Side-chain swaps in a minibinder against a Deinococcus lysozyme inhibitor domain

The target was a C-type lysozyme inhibitor domain-containing protein from Deinococcus, modelled with this sequence: MKRLTLALATLILGTAQAATPPVQVNYRVYQYTCAGGQNLKVYYVQFGDQPMFAMLDWKGQRHGLAQAISASGARYASLSGPAGARGGLQWWEHQGTATLSTFTGNSTTTTKTLLTGCKTPGR

The starting design was a minibinder of 65 residues: MAKEIFEKLEEVSDAKDPGSWDEEDYEKVFRFLAKVVELIDKSESDNGIELSEETIEKLYKEVTQ

Modelled complex:
């Protein structure tokens, strides 16, 4: 009986709790001012220990971006962009300055700049 | 089940290449993220919230319908 109880407790720990426990969401919200005086708000959101996601609030619309591979800085990308665009958006922050771009064609490396020199006072 | 949304979050975040993302999973993930951002806007916390099982299931139901 005691040995079976220990085995059951071990099995219980391996299955049910991983499915739906409460999730810690860590986040930071920044207001950016870009060259030309344009503004956007960016939410950086992390669910548990997953990679960071970004939500851009720009021109009254929200755009979700997932973290993408980069050689330096933090790069975020999406699969959808402004109406009529074929590529998504790219938000790339490096050394305290960020750039918003759109992908051209079906490329994830060829971009057109939309906003540049984006900074926040608290960075 | 709310477990599915976290599996999709992991799939999107693991690829790190936009060209490899599944469009349906991408849409669900970012609709869920938008709901979470609405909660962040209502929160008194500066840097964190906790999503209960009940809240996660509610938000997942909203993005799958």
């Amino acid at each position: 009986m005691k040995r079976l109880t220990l085995a059951l407790a071990t099995l219980i720990l391996g299955t049910a709790q991983a499915a739906t426990p409460p999730v810690q969401v860590n986040y930071r919200v920044y207001q950016y001012t870009c060259a030309g005086g344009q503004n956007l708000k960016v939410y950086y959101v992390q669910f548990g220990d997953q990679p960071m996601f970004a939500m851009l609030d720009w021109k009254g619309q929200r755009h979700g971006l997932a973290q993408a591979i980069s050689a330096s800085g933090a790069r975020y990308a999406s699969l959808s962009g402004p109406a009529g665009a074929r590529g998504g958006l790219q938000w790339w922050e490096h050394q305290g300055t960020a750039t918003l771009s759109t992908f051209t064609g079906n490329s994830t490396t060829t971009t057109k700049t939309l906003l540049t020199g984006c900074k926040t006072p608290g960075r | 089940m709310a477990k599915e949304i976290f599996e999709k979050l992991e799939e999107v975040s693991d690829a790190k290449d936009p060209g490899s993302w599944d469009e349906e999973d991408y849409e669900k993930v970012f609709r869920f993220l938008a709901k979470v951002v609405e909660l962040i806007d209502k929160s008194e916390s500066d840097n964190g919230i906790e999503l209960s099982e009940e809240t996660i299931e509610k938000l997942y139901k909203e993005v799958t319908q």

The site spanned the target's strands and adjoining loops. In the starting model, the binder's first two helices covered target Y43, V45, F47, F53 and M55, and the loop between them reached target A68, I69 and A77. A short binder strand paired with the target backbone at V23 and V25. All structures and binding outcomes described here were computational estimates, and none was measured.

1. The first design combined K3M, P18F and D41F, and was predicted to bind far worse than the start. In helix 2, D41 had formed a hydrogen bond with target Y43 and a salt bridge with target R62, neither of which phenylalanine could supply. M3 reached target T20 and F18 added target A68 and L79, but nearby binder K16 lost its backbone hydrogen bond to target I69. The lost polar interactions probably outweighed the added packing.

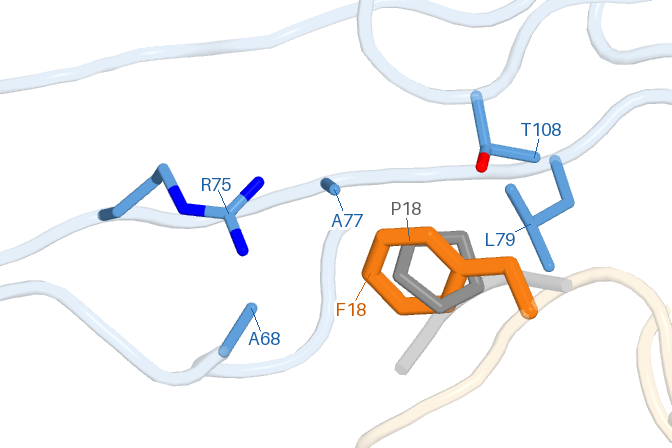
Binder swap P18F beside target A68, A77, L79 and T108, with the old side chain gray, the new one orange and target residues blue. Throughout, dashed lines are the polar contacts of just the one model drawn; the text follows the consensus of the predictions, so the two can differ.

2. With Y26F and E44P, predicted binding was stronger, and this became the working design. In helix 2, F26 gave up the tyrosine's hydrogen bonds to the backbone of target G64 and L79 but still lay against target S78 and L79, suggesting that the ring mattered more than the hydroxyl. P44 only grazed target Y27 and may have stiffened its own loop. Either swap could have supplied the gain.

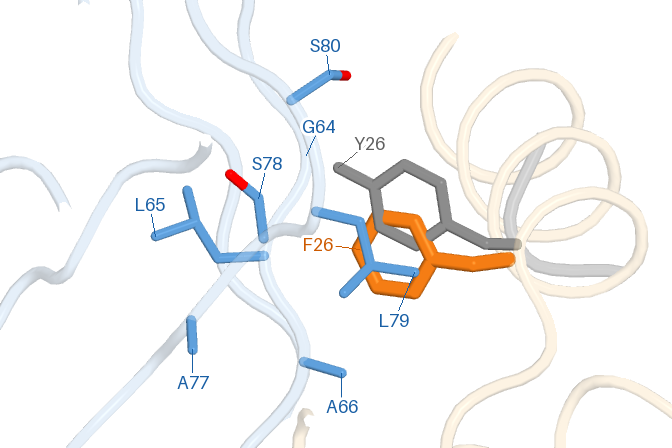
Binder swap Y26F near target G64, S78 and L79.

3. Pairing K16G with I49M left the prediction about level, and neither was adopted. G16 shed the lysine's packing against target P51, A68 and I69 while keeping the backbone bond to I69. On the binder strand, the longer M49 reached target Y27 as well as V25. The effects may have been small, or may have cancelled.

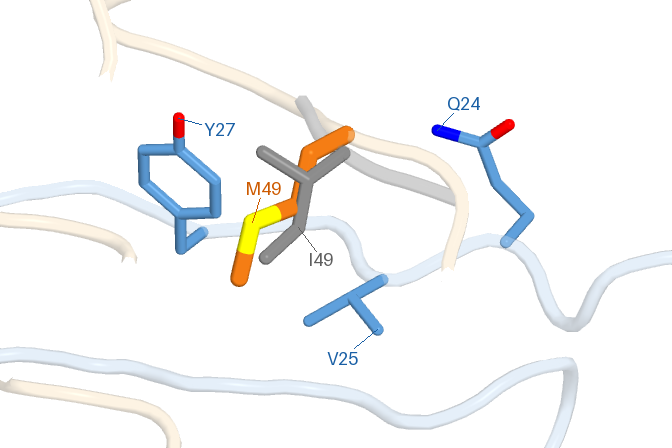
Binder swap I49M beside target Q24, V25 and Y27.

4. F26Y and P44I together came out behind the working design in the prediction. The restored hydroxyl bonded to the backbone of target L79, while I44 found no lasting partner. Regaining that hydrogen bond was thus insufficient, although the effect of tyrosine could not be separated from the removal of proline.

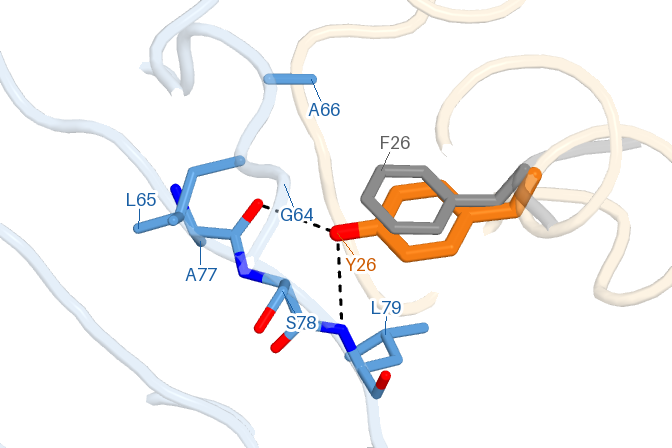
Binder swap F26Y near target G64, S78 and L79.

5. The calculation strongly disfavored the combination of A15Y, I49V and L51I. Y15, in helix 1, gained contact with target P51 and Q67, while its neighbour K16 lost its packing. V49 shifted its side-chain contact from target V25 to Y27, and I51 kept the leucine's contacts. Crowding by tyrosine or a poorer fit along the strand was possible, but the contacts did not explain so large a drop.

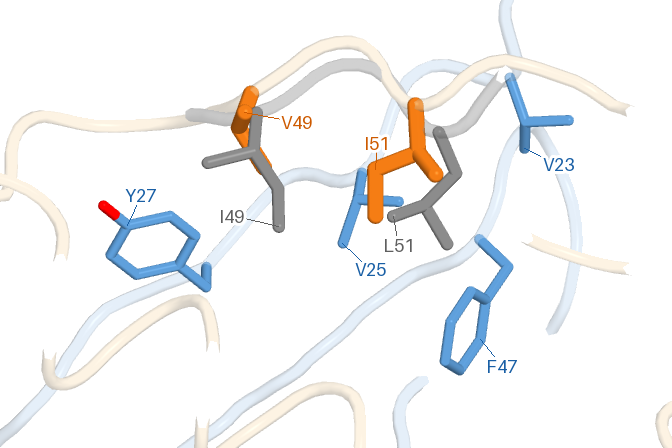
Binder swaps L51I and I49V with target V23, V25, Y27 and F47.

6. F6M with V37L made no appreciable difference to predicted binding, so the working design stood. In helix 1, methionine covered target V23 and F47 as phenylalanine had, suggesting that an aromatic ring was unnecessary there. In helix 2, L37 retained target Y43 and M55 and added R62, while binder I40 and D41 lost their packing against target Y43.

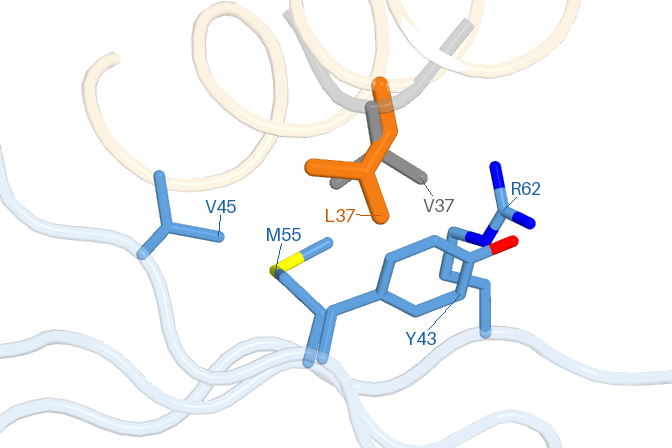
Binder swap V37L among target Y43, V45, M55 and R62.

7. A design carrying D22N, F30L and L51E was predicted to bind worse. E51 preserved the backbone pairing with target V23 but lost the leucine's contact with target V25, a nonpolar partner poorly suited to a carboxylate. This seemed the likeliest cost, since L30 kept target G64 and added L65, and N22 gave up only a faint contact with target L79.

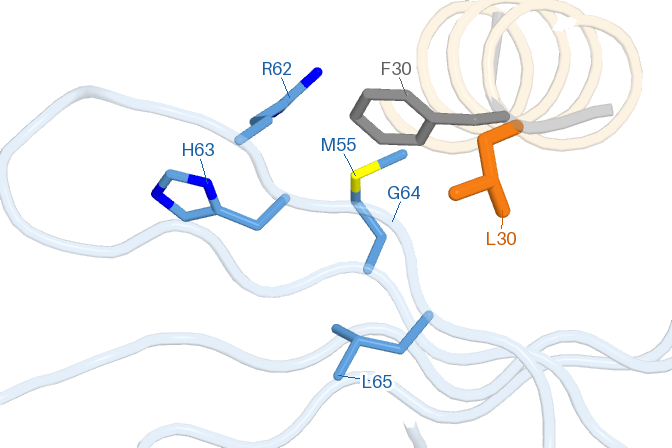
Binder swap F30L near target M55, G64 and L65.

8. The swaps F6M, I49M, E50S and V63I were jointly favored by the calculation and were carried forward. M49 again spanned target V25 and Y27, a plausible fit for a flexible hydrophobic chain, and binder S43 and N47 gained hydrogen bonds to target Y27. M6 retained target V23 and F47, S50 had less contact with target P22, and I63 in helix 3 stayed off the interface. Both methionines had appeared in neutral designs, so neither could take sole credit.

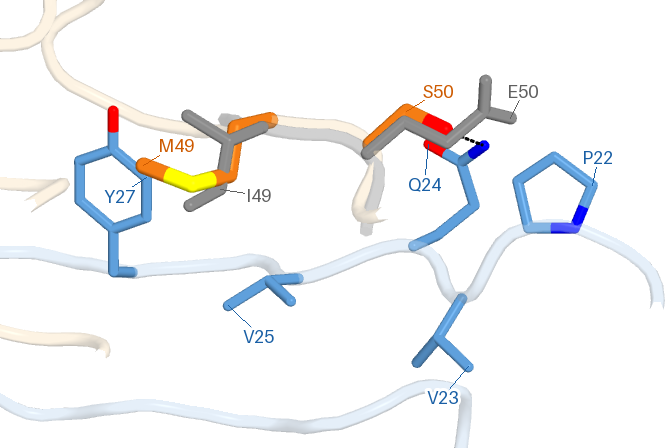
Binder swaps I49M and E50S along target P22, Q24, V25 and Y27.

9. Predicted binding was essentially unchanged by K16G and D17E, which were set aside. E17 formed a new salt bridge from the loop to target R75, perhaps offsetting the lysine's lost packing. As in design 3, glycine preserved the backbone bond to target I69.

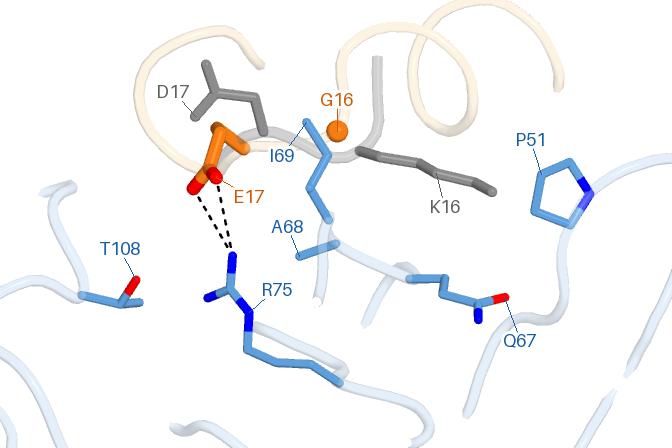
Binder swaps K16G and D17E near target P51, A68, I69 and R75.

10. M6R, D46E and S50T were together predicted to impair binding. R6 bonded to the backbone of target P21 but left target V23 and F47, probably a poor exchange for covering that hydrophobic patch. T50 gained contact with target P22 and a hydrogen bond to target Q24, and E46 remained peripheral. Binder S43 also lost its bond to target Y27.

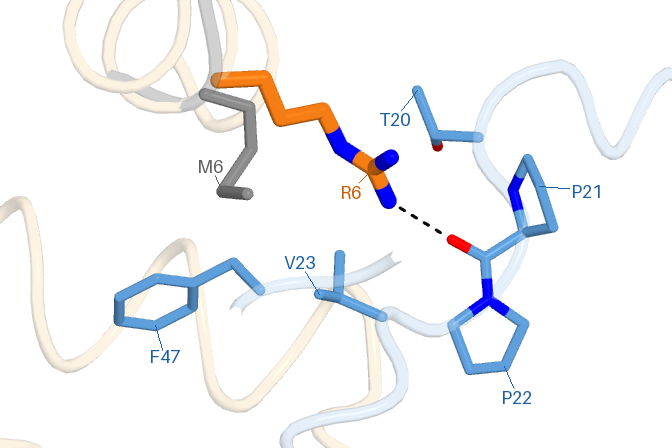
Binder swap M6R with target P21, V23 and F47.

11. The set E10H, S13A and D46K came out ahead in the prediction and became the working design. In helix 1, H10 still met target Q50, and A13 still met target P51 and F53. Alanine favors helices and may have suited those nonpolar partners better than serine. K46 brushed target Y27 and R28, and binder F26 gained target L65, but such modest changes singled out no cause.

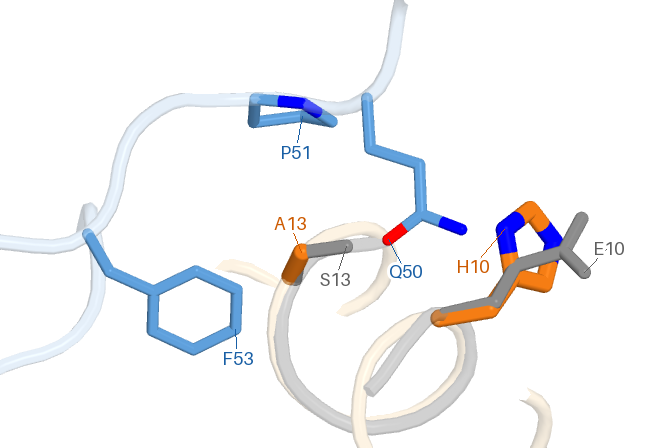
Binder swaps S13A and E10H beside target Q50, P51 and F53.

12. After L9F, H10L and A34Y, predicted binding was much weaker. F9 kept target F47 and F53, L10 kept target Q50, and Y34 extended from helix 2 onto target M55 and R62. Meanwhile binder A13 lost target F53, and binder K16 lost target P51 and Q67. The larger rings may have kept the helices from seating properly.

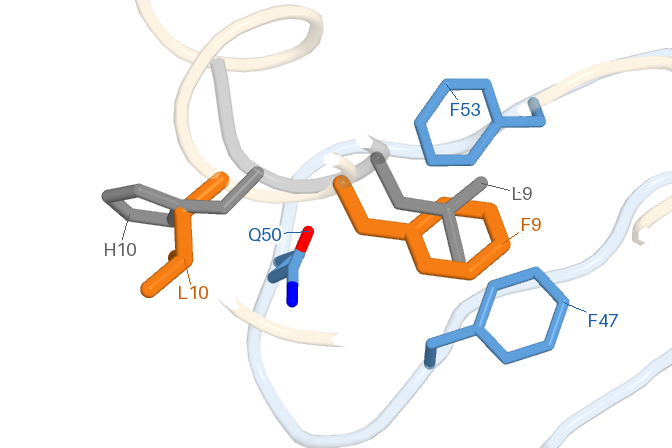
Binder swaps L9F and H10L beside target F47, Q50 and F53.

13. The design with K16V, E23D and S43T fell far behind in the prediction. Unlike glycine, valine at position 16 lost the backbone bond to target I69, possibly because its branched side chain altered the loop's conformation. D23 touched target G81, while T43 failed to keep the serine's hydrogen bond to target Y27. Polar links in separate binder loops were therefore lost together.

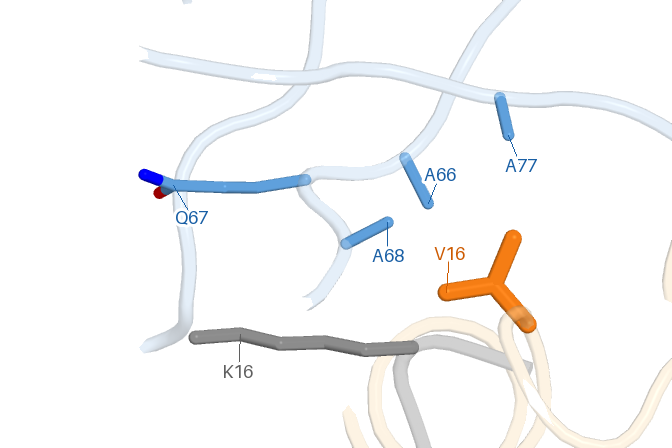
Binder swap K16V near target A66, Q67, A68 and A77, with the old binder superimposed on the new pose.

14. N47G and L51Y were disfavored as a pair by the calculation. Both positions kept their backbone pairing, and Y51 still rested on target V25, yet binder S43 and G48 lost hydrogen bonds to target Y27. A more flexible loop or a bulkier strand residue may have disturbed this edge of the interface.

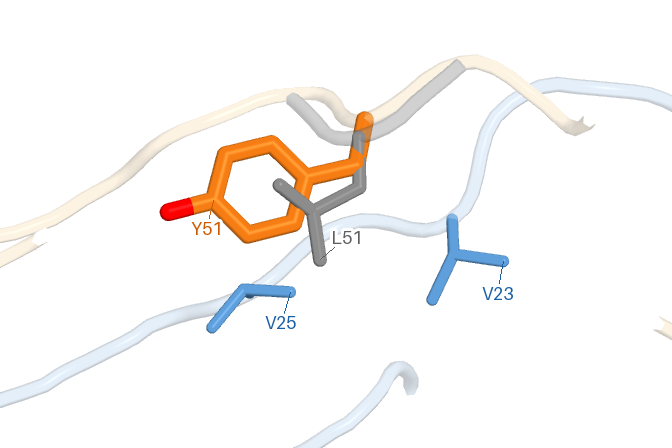
Binder swap L51Y beside target V23 and V25.

15. Combining I40L with G48F weakened predicted binding. In helix 2, L40 retained target Y27 but lost Y43. F48 lay against target N26 and gave up the glycine's backbone bond to target Y27, to which binder S43 and S45 also ceased to bond. Glycine may have permitted a backbone shape that supported this network.

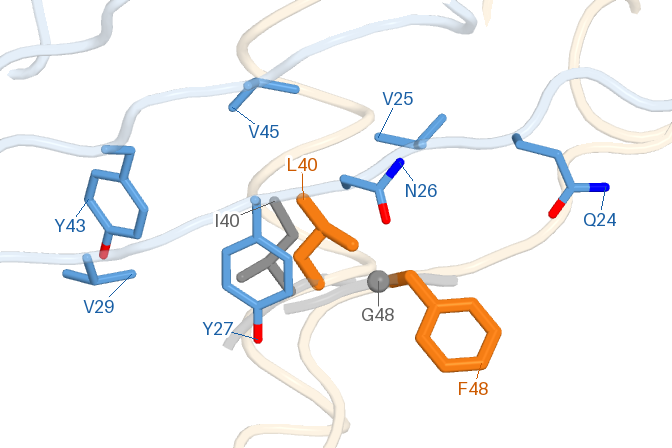
Binder swaps I40L and G48F among target N26, Y27 and Y43.

16. A design bearing P18R, I40Y, N47W and I56K was predicted to bind much worse. R18 exchanged the proline's packing against target A68, A77 and T108 for contact with target F103 and bonds to the backbone of target S78 and G87. Y40 traded target Y43 for V25, while K56 still met target V23. Binder W47, S43 and S45 all lost hydrogen bonds to target Y27, suggesting that the large side chains had displaced the loops.

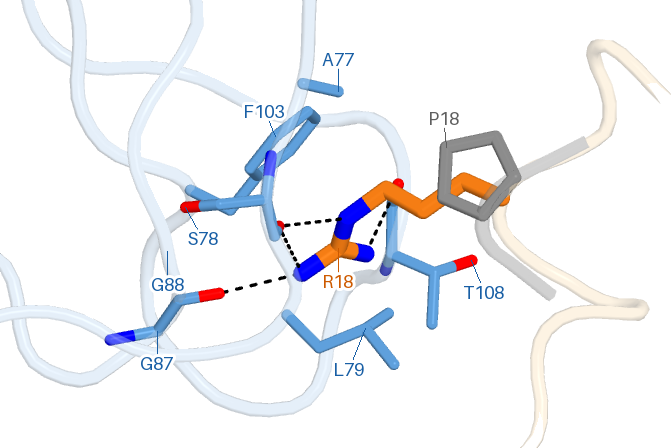
Binder swap P18R near target A77, S78, G87, F103 and T108.

17. H10K and F30I were predicted to improve binding, and both were kept. K10 maintained the contact with target Q50. In helix 2, F30 had spread across target M55, R62, H63 and G64, whereas I30 sat against target G64 and L65. The smaller side chain may have fitted more easily, although leucine had the same partners in the disfavored design 7, and K10 could equally have contributed.

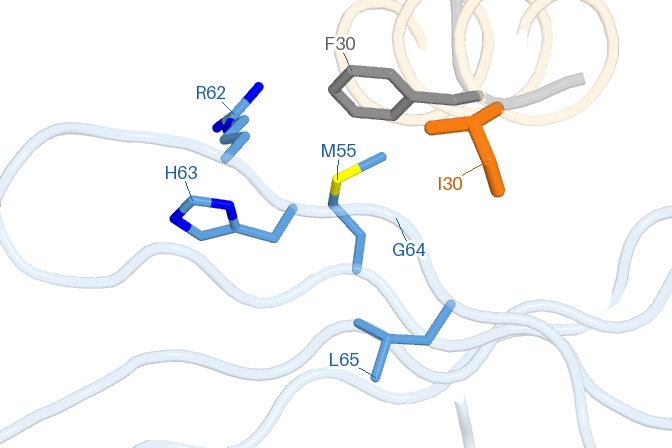
Binder swap F30I with target M55, R62, H63, G64 and L65.

Design 17 was the best overall and was predicted to bind far better than the start. It carried F6M, E10K, S13A, Y26F, F30I, E44P, D46K, I49M, E50S and V63I, giving this sequence: MAKEIMEKLKEVADAKDPGSWDEEDFEKVIRFLAKVVELIDKSPSKNGMSLSEETIEKLYKEITQ

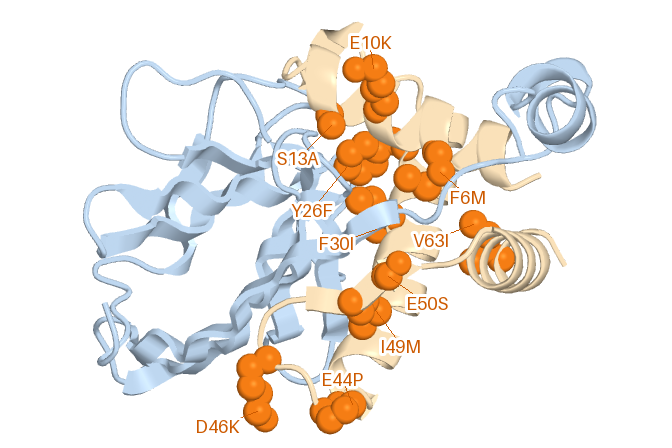
The final complex, with the target pale blue, the binder pale orange and side chains that differ from the start as orange spheres.

Because swaps always came in groups, the preferences at single positions remained inferences. The predictions favored a hydrophobic binder face over target V23, Y43, F47, F53 and M55: methionine or phenylalanine at position 6, a small residue at 13, and the retained L9, V29, F32, L33, V36, V37 and I40. Beside it, binder W21, F26 and I30 supplied nonpolar cover around target L65 and L79, and binder D41 offered a carboxylate to target Y43 and R62.

At the edges, the favored designs kept the backbone bond from binder position 16 to target I69, proline at 18, and a strand with G48, M49 and L51 running along target V23 to Y27. The predictions argued against charge at binder positions 6 and 51, against added bulk at 9, 18, 34, 40 and 48, and against swaps that gained packing at the expense of the hydrogen bonds to target Y27 and I69.